Designing a minibinder against GrdX

The target, GrdX protein from Synergistales (possibly one domain of it): MKVISNNPLVIEKMENTFFVEGTPLDVLLEVRKHLGSGDRLVSMPLPANQRLFMNPYRSIVVDEHSAGLSMKSMQLLENAIERFRMQAFNRSSDAEKDFALMDLEQVLTVLKAM

The starting binder, 66 residues long: SLEEFLEDLSEETRRKAEREFRVFLKIFRRILRRYGDIDDEEFDELKKEFAENFVDNFELIREFSQ

Co-folded model of the target and the binder:
């Protein structure tokens, strides 16, 4: 499993990570490159609800060495990219730490259930 | 469903996933209170959305593992 993330807390706490400097959209664009190399999604690239689009951090779990290209993963990712392109982000620096922690817990929830 | 998915996990794995899910919801509630009031009914709906997303994540794993 590999975690593609712009969240410094995820990069610090976890192994097998790929850091992306930038926005959640930048993370999804990097995931698209990795899916093009044969990786498949292990976590949903679209947030669970509308309120989570305000989170400046996004972490996506992929599986390396899948058998060929995954059309399901590509479709899910392209939909998420389109949705993020349409979003306007507005955040306070006061919540930045909580957003980073929330994103880390999301990743841990997926990985610990494996 | 979430319940059906959890029955397929080992007891140890289920307990770990449930603990992390509860921590996630606690942090999320704290953020939402910072950006405006949210009542218990609205938060209950958001919890359902998170549970569905959680199941969707593990269905992705199973779909490609079979």
């Amino acid at each position: 499993m590999k975690v593609i993330s712009n969240n410094p807390l995820v990069i610090e706490k976890m192994e097998n990570t790929f850091f992306v400097e930038g926005t959640p959209l930048d993370v999804l664009l990097e995931v698209r490159k990795h899916l093009g190399s044969g990786d498949r999604l292990v976590s949903m690239p679209l947030p669970a609800n509308q309120r989570l689009f305000m989170n400046p951090y996004r972490s996506i779990v992929v599986d390396e060495h899948s058998a060929g290209l995954s059309m399901k993963s590509m479709q899910l990712l392209e939909n998420a990219i389109e949705r993020f392109r349409m979003q306007a982000f507005n955040r306070s620096s006061d919540a930045e730490k909580d957003f980073a922690l929330m994103d880390l817990e999301q990743v841990l929830t997926v990985l610990k259930a494996m | 469903s979430l319940e059906e998915f959890l029955e397929d996990l080992s007891e140890e794995t289920r307990r770990k996933a449930e603990r992390e899910f509860r921590v996630f919801l606690k942090i999320f509630r704290r953020i939402l209170r910072r950006y405006g009031d949210i009542d218990d009914e609205e938060f209950d709906e958001l919890k359902k959305e998170f549970a569905e997303n959680f199941v969707d994540n593990f269905e992705l794993i199973r779909e490609f593992s079979q």

The site includes a helical stretch of the target that mixes acidic D98 and E105 and basic K112 with nonpolar L101, M102 and V110. Target loop residues R40 to N49, and helical R51, L52, K72 and L76, make up much of the rest. All structures and binding outcomes here come from computational prediction, not from measurement. Each mutant is compared with the reference, the best design so far. At first this is the starting binder, which the prediction cannot place reliably on the target.

We begin with F64H, in binder helix 3, where the phenylalanine has no assignable contacts. The predicted consequence is roughly preserved binding. The histidine mutant also lacks a dependable pose, and the reference stays.

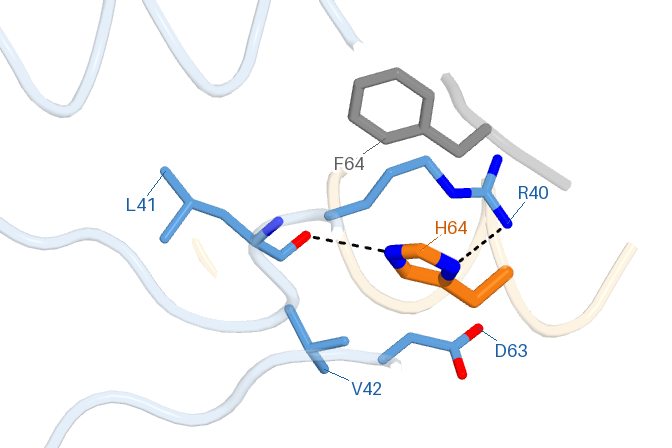
F64H near target R40, L41, V42 and D63, with the old binder laid onto the new pose, the old side chain gray, the new one orange and target residues blue. Here and below, any dashes link polar atoms that lie close in one sampled model; the discussion ignores those that don't recur across predictions.

L32P replaces a leucine in binder helix 2, likewise without known partners. If tested, it should come out behind the reference. The placement remains uncertain, though proline lacks a backbone NH and may well disturb the helix.

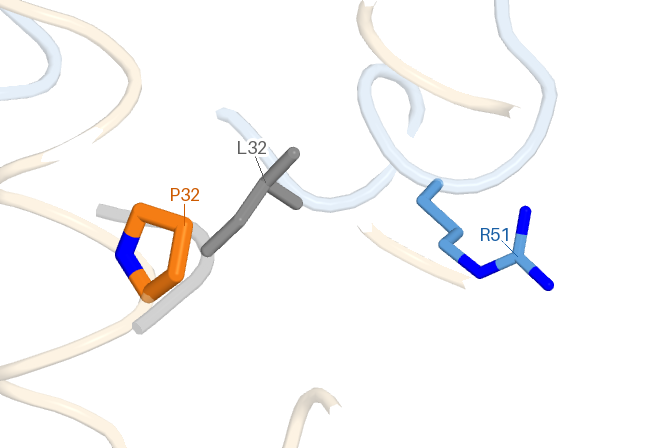
L32P beside target R51.

The next mutant combines F24H in helix 2 with E42I and L60Y in helix 3. None of the old residues has a defined contact. All told, it is predicted to bind more weakly. With three changes and still no reliable pose, we cannot assign a cause.

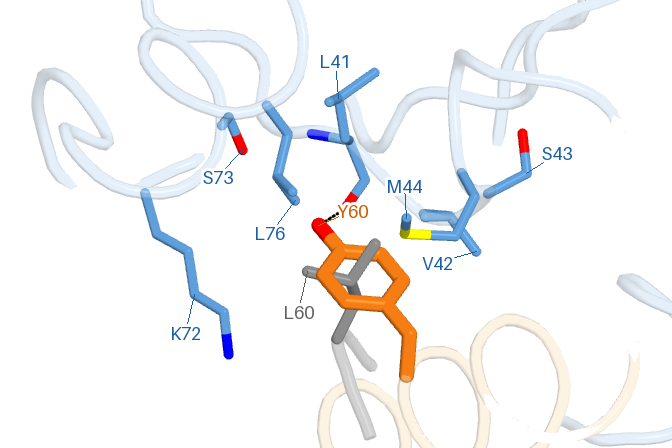
L60Y with target L41 to M44, K72, S73 and L76.

D56R reverses a charge in helix 3, at an aspartate whose partners are unknown. According to the prediction, it binds about as well as the reference. The binder still has no settled position, and D56 stays.

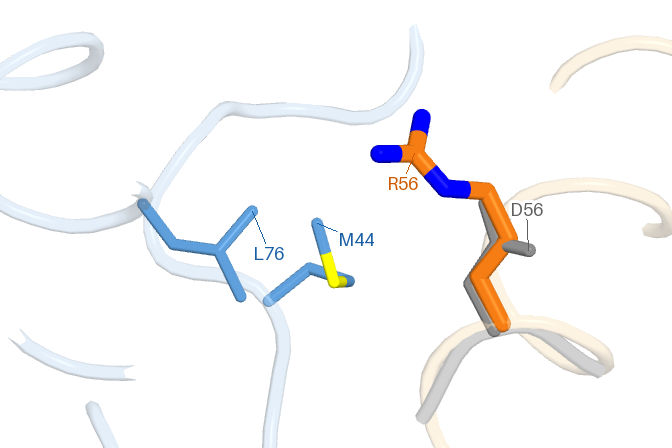
D56R near target M44 and L76.

I27K puts a long, positive side chain in helix 2, in place of an isoleucine with no established contacts. With it, the predicted hold on the target tightens greatly, and this mutant becomes the reference. There is now a credible pose, in which K27 lies against target E105 and forms a salt bridge with it, despite the like charge of target K112 nearby. Lysine probably suits this spot because its carbon chain can pack while its tip meets the acid, which isoleucine cannot do.

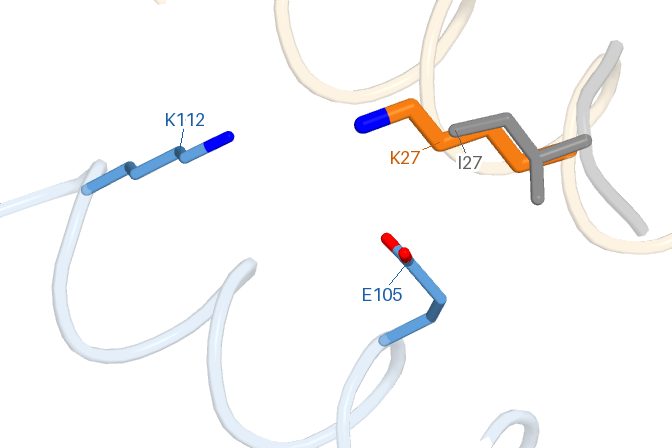
I27K with target E105 and K112, the old binder laid onto the new pose.

I31F enlarges a helix 2 residue that rests on target D98, L101 and M102. In this binder, the mutation sharply reduces predicted binding. The ring keeps L101 and M102 but loses D98, while binder N57 picks up target M44. The likely lesson is that shape matters here as well as hydrophobicity.

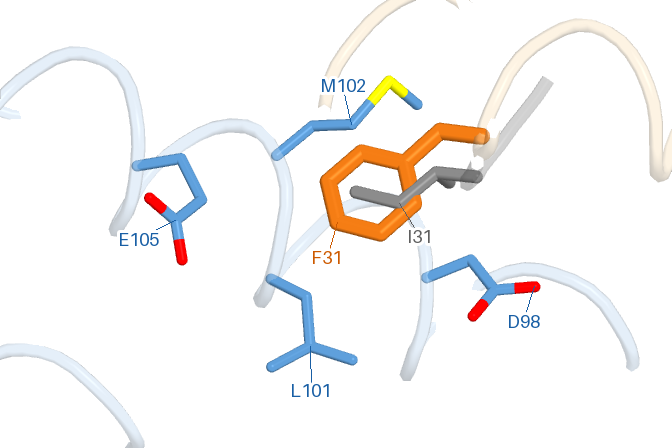
I31F with target D98, L101, M102 and E105.

I31E gives the same position, with the same three neighbours, a negative charge. The predicted consequence is much weaker binding. The binder can no longer be placed with confidence, plausibly because a carboxylate fits poorly against two nonpolar side chains and repels target D98.

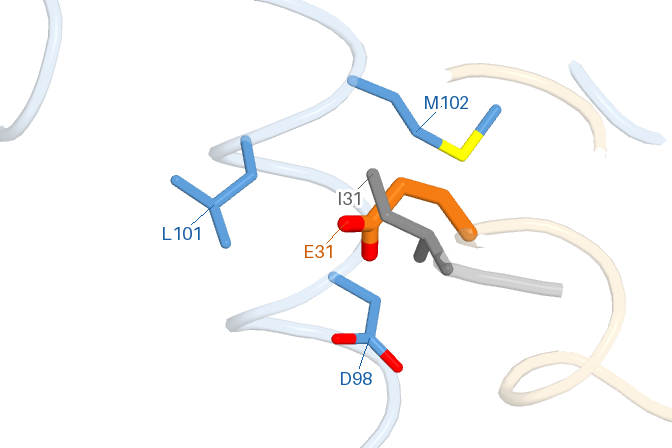
I31E with target D98, L101 and M102.

G36F changes a binder loop glycine that makes no consistent contact with the target. If tested, it should fall far behind the reference. The new ring reaches target M54 and F99, and binder N57 gains M44, but binder I31 loses target L101 and binder F50 loses target N49. Glycine allows backbone angles that other residues resist, so it may be needed to set the flanking helices in place.

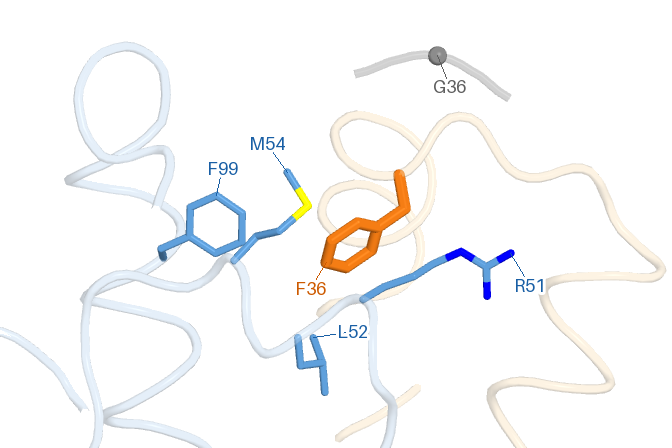
G36F with target R51, L52, M54 and F99, the old binder laid onto the new pose.

F50Y adds a hydroxyl to a helix 3 ring that sits against target A48, N49 and L52. All told, the mutant is expected to bind more weakly. Tyrosine keeps only A48, and the surroundings shift. Binder F24 trades target T109 for L52 and M102, binder I31 loses L101, and the backbone of binder L46 gains a hydrogen bond to N49. The hydroxyl probably finds too little room or no suitable partner.

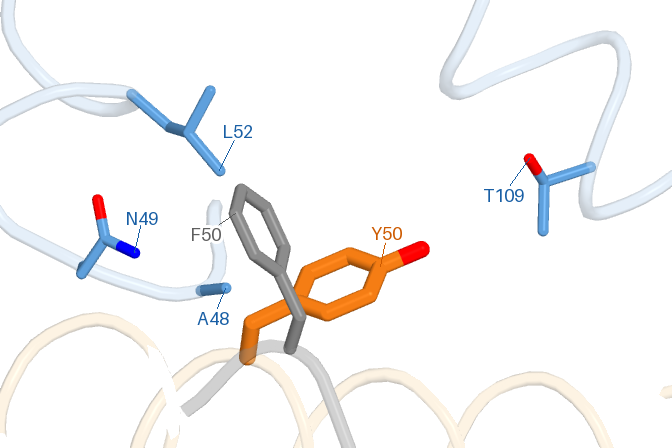
F50Y with target A48, N49, L52 and T109.

Now take I31W, I61V and E63W together. Binder I31 touches target D98, L101 and M102. In helix 3, I61 touches target V110, A113 and M114, and E63 forms a salt bridge with target K72. According to the prediction, the mutant binds far worse than the reference. W31 gains F99 and a hydrogen bond to the D98 backbone but loses L101, V61 keeps only M114, and W63 merely grazes K72. New contacts from binder K16 and E20 to the target's C-terminal end evidently do not compensate. Any of the three could be responsible, although the result agrees with the other replacements of I31.

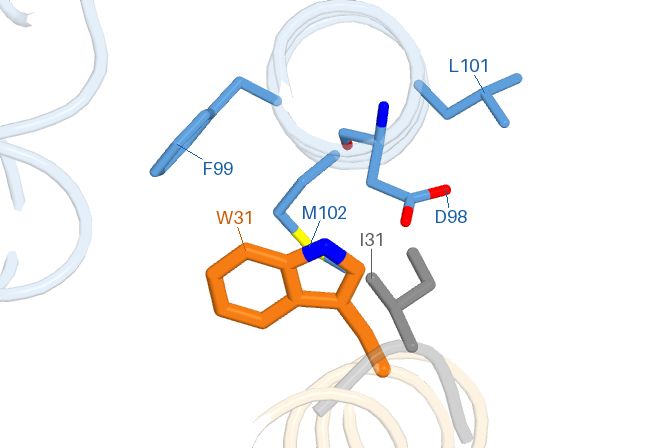
I31W with target D98, F99, L101 and M102.

E49R, F64M and S65E all lie in helix 3. Binder E49 touches target N49, F64 lies against target R40, D63 and M114, and S65 has no regular partner. With these mutations, the predicted hold is essentially unchanged, and the reference stays. R49 still meets N49, M64 contacts target M1, V42 and D63, and E65 just brushes M114. These positions seem tolerant, unless opposing effects cancel.

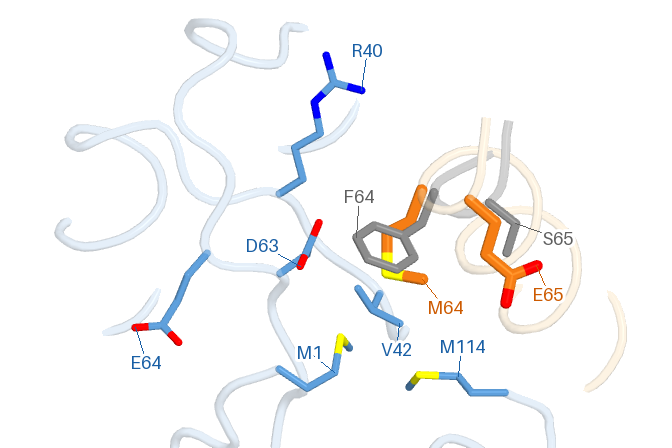
F64M and S65E with target M1, R40, V42, D63, E64 and M114.

L32F enlarges a leucine that only skims target R51 and M102. In this binder, it reduces predicted binding. The ring settles on M102 and binder L60 gains target L76, so the contacts do not explain the loss.

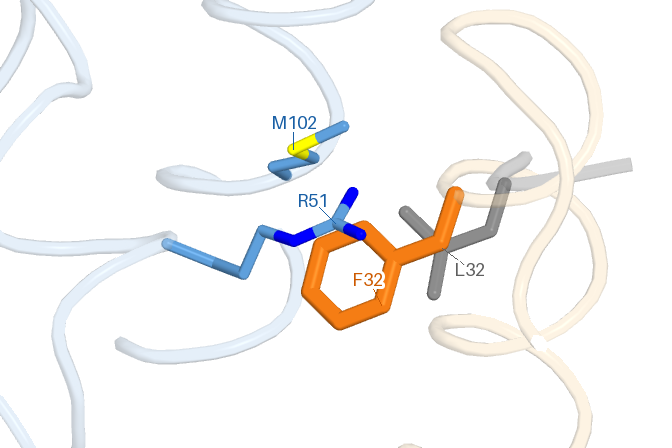
L32F with target R51 and M102.

Consider R34Q and Y35A in helix 2, with L46M in helix 3. Binder R34 forms a salt bridge with target D98, Y35 hydrogen bonds to D98 and lies against it and A95, and L46 touches target N49 and R51. The predicted consequence is largely preserved binding, so the reference stands. Q34 has no lasting contact, A35 keeps only its packing against D98, and M46 keeps only R51. Even the salt bridge from binder K27 to E105 disappears. These polar links appear dispensable, perhaps because water competes for them.

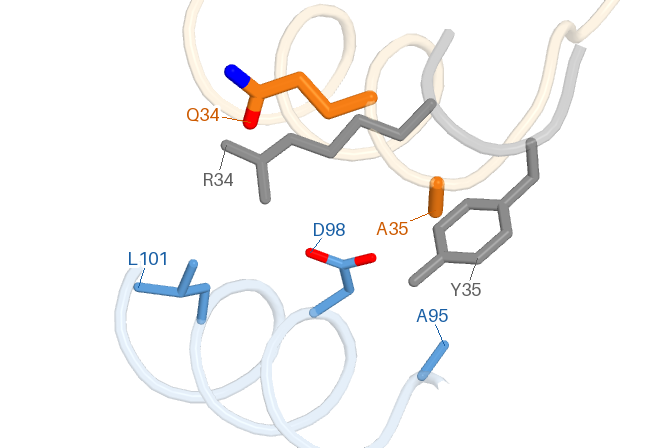
Y35A and R34Q with target A95, D98 and L101.

Another mutant joins E20D in helix 2 with N53W and F64Q in helix 3. Binder E20 touches target K112, N53 touches target A48, and F64 touches target R40, D63 and M114. If tested, it should come out ahead, and it becomes the reference with all three mutations. D20 stays on K112, while W53 spans A48, Q106 and T109. Q64 packs against R40 and hydrogen bonds to the L41 backbone, and its own backbone bonds to R40. Elsewhere, binder N57 exchanges target V110 for M44.

The broad tryptophan ring may cover surface that asparagine leaves open, but no mutation is isolated, so none can take the credit. The salt bridge from K27 is again absent, which suggests that the benefit of that lysine does not rest on this link alone.

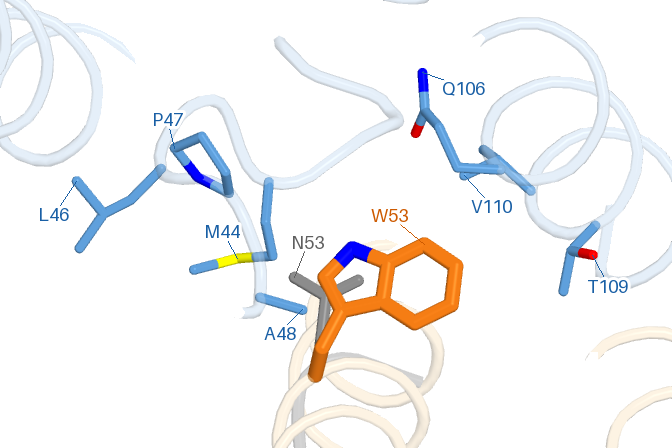
N53W with target M44, L46, P47, A48, Q106, T109 and V110.

N57Q lengthens by one carbon a helix 3 side chain that touches target M44 and hydrogen bonds to its backbone. All told, the mutant is predicted to bind more strongly, and it is the new reference. Q57 bonds to the backbones of both V42 and M44 and lies against S43, M44 and V110. Nearby, binder W53 trades target Q106 for V110. The extra reach probably lets the amide engage the target loop more fully.

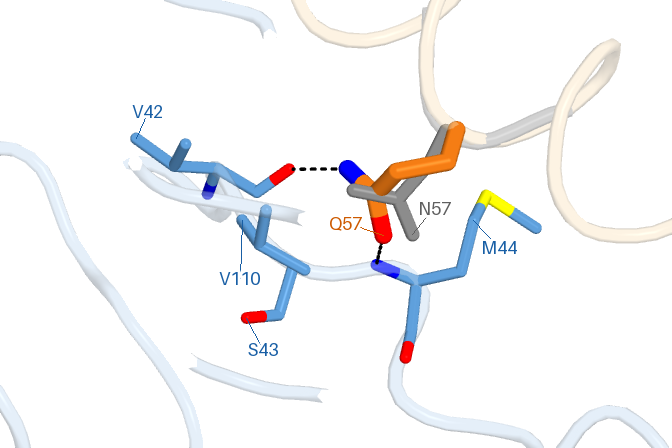
N57Q with target V42, S43, M44 and V110.

F24L removes a helix 2 ring that lies against target E105 and Q106. According to the prediction, it binds far worse than the reference. Leucine keeps E105 but exchanges Q106 for T109. A smaller, branched side chain presumably covers this part of the target helix less well than a flat ring.

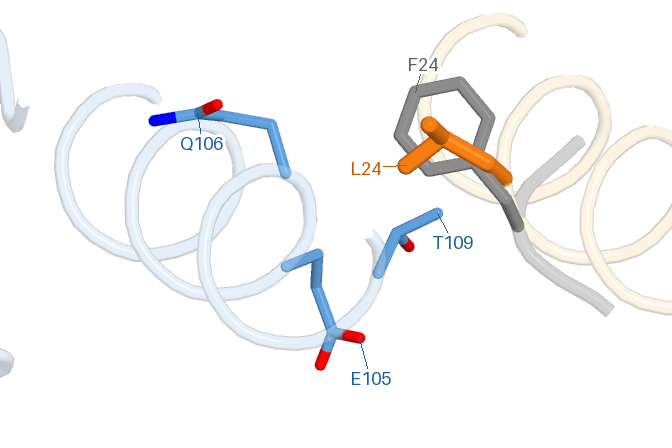
F24L with target E105, Q106 and T109.

The best design overall carries E20D, I27K, N53W, N57Q and F64Q. It has a confidently modelled interface and is predicted to bind far better than the starting binder.

Its sequence: SLEEFLEDLSEETRRKAERDFRVFLKKFRRILRRYGDIDDEEFDELKKEFAEWFVDQFELIREQSQ

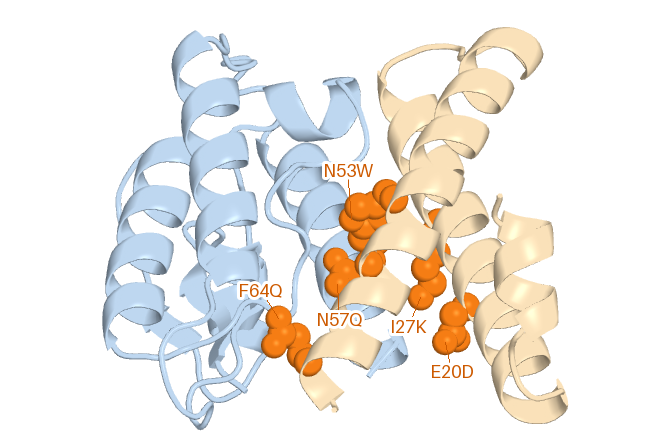
The whole final complex, with the target pale blue, the binder pale orange and side chains that differ from the start as orange spheres.

What does GrdX want from a binder? Along binder helix 2, the predictions favor phenylalanine at 24 against target E105 and Q106, lysine at 27 beside E105, and isoleucine at 31 against D98, L101 and M102. Along helix 3, they favor phenylalanine at 50 against target A48, N49 and L52, and glutamine at 57 to hydrogen bond with the V42 and M44 backbone. Binder W53, D20 and Q64 are supported only as a group. Binder F28, L60 and I61 add nonpolar packing in the model but are not tested singly, while positions 34, 35, 46, 49, 64 and 65 appear more forgiving.

The predictions argue against leucine at 24, aromatic or acidic residues at 31, proline or phenylalanine at 32, a bulky replacement for the loop glycine at 36, and a hydroxyl on the ring at 50.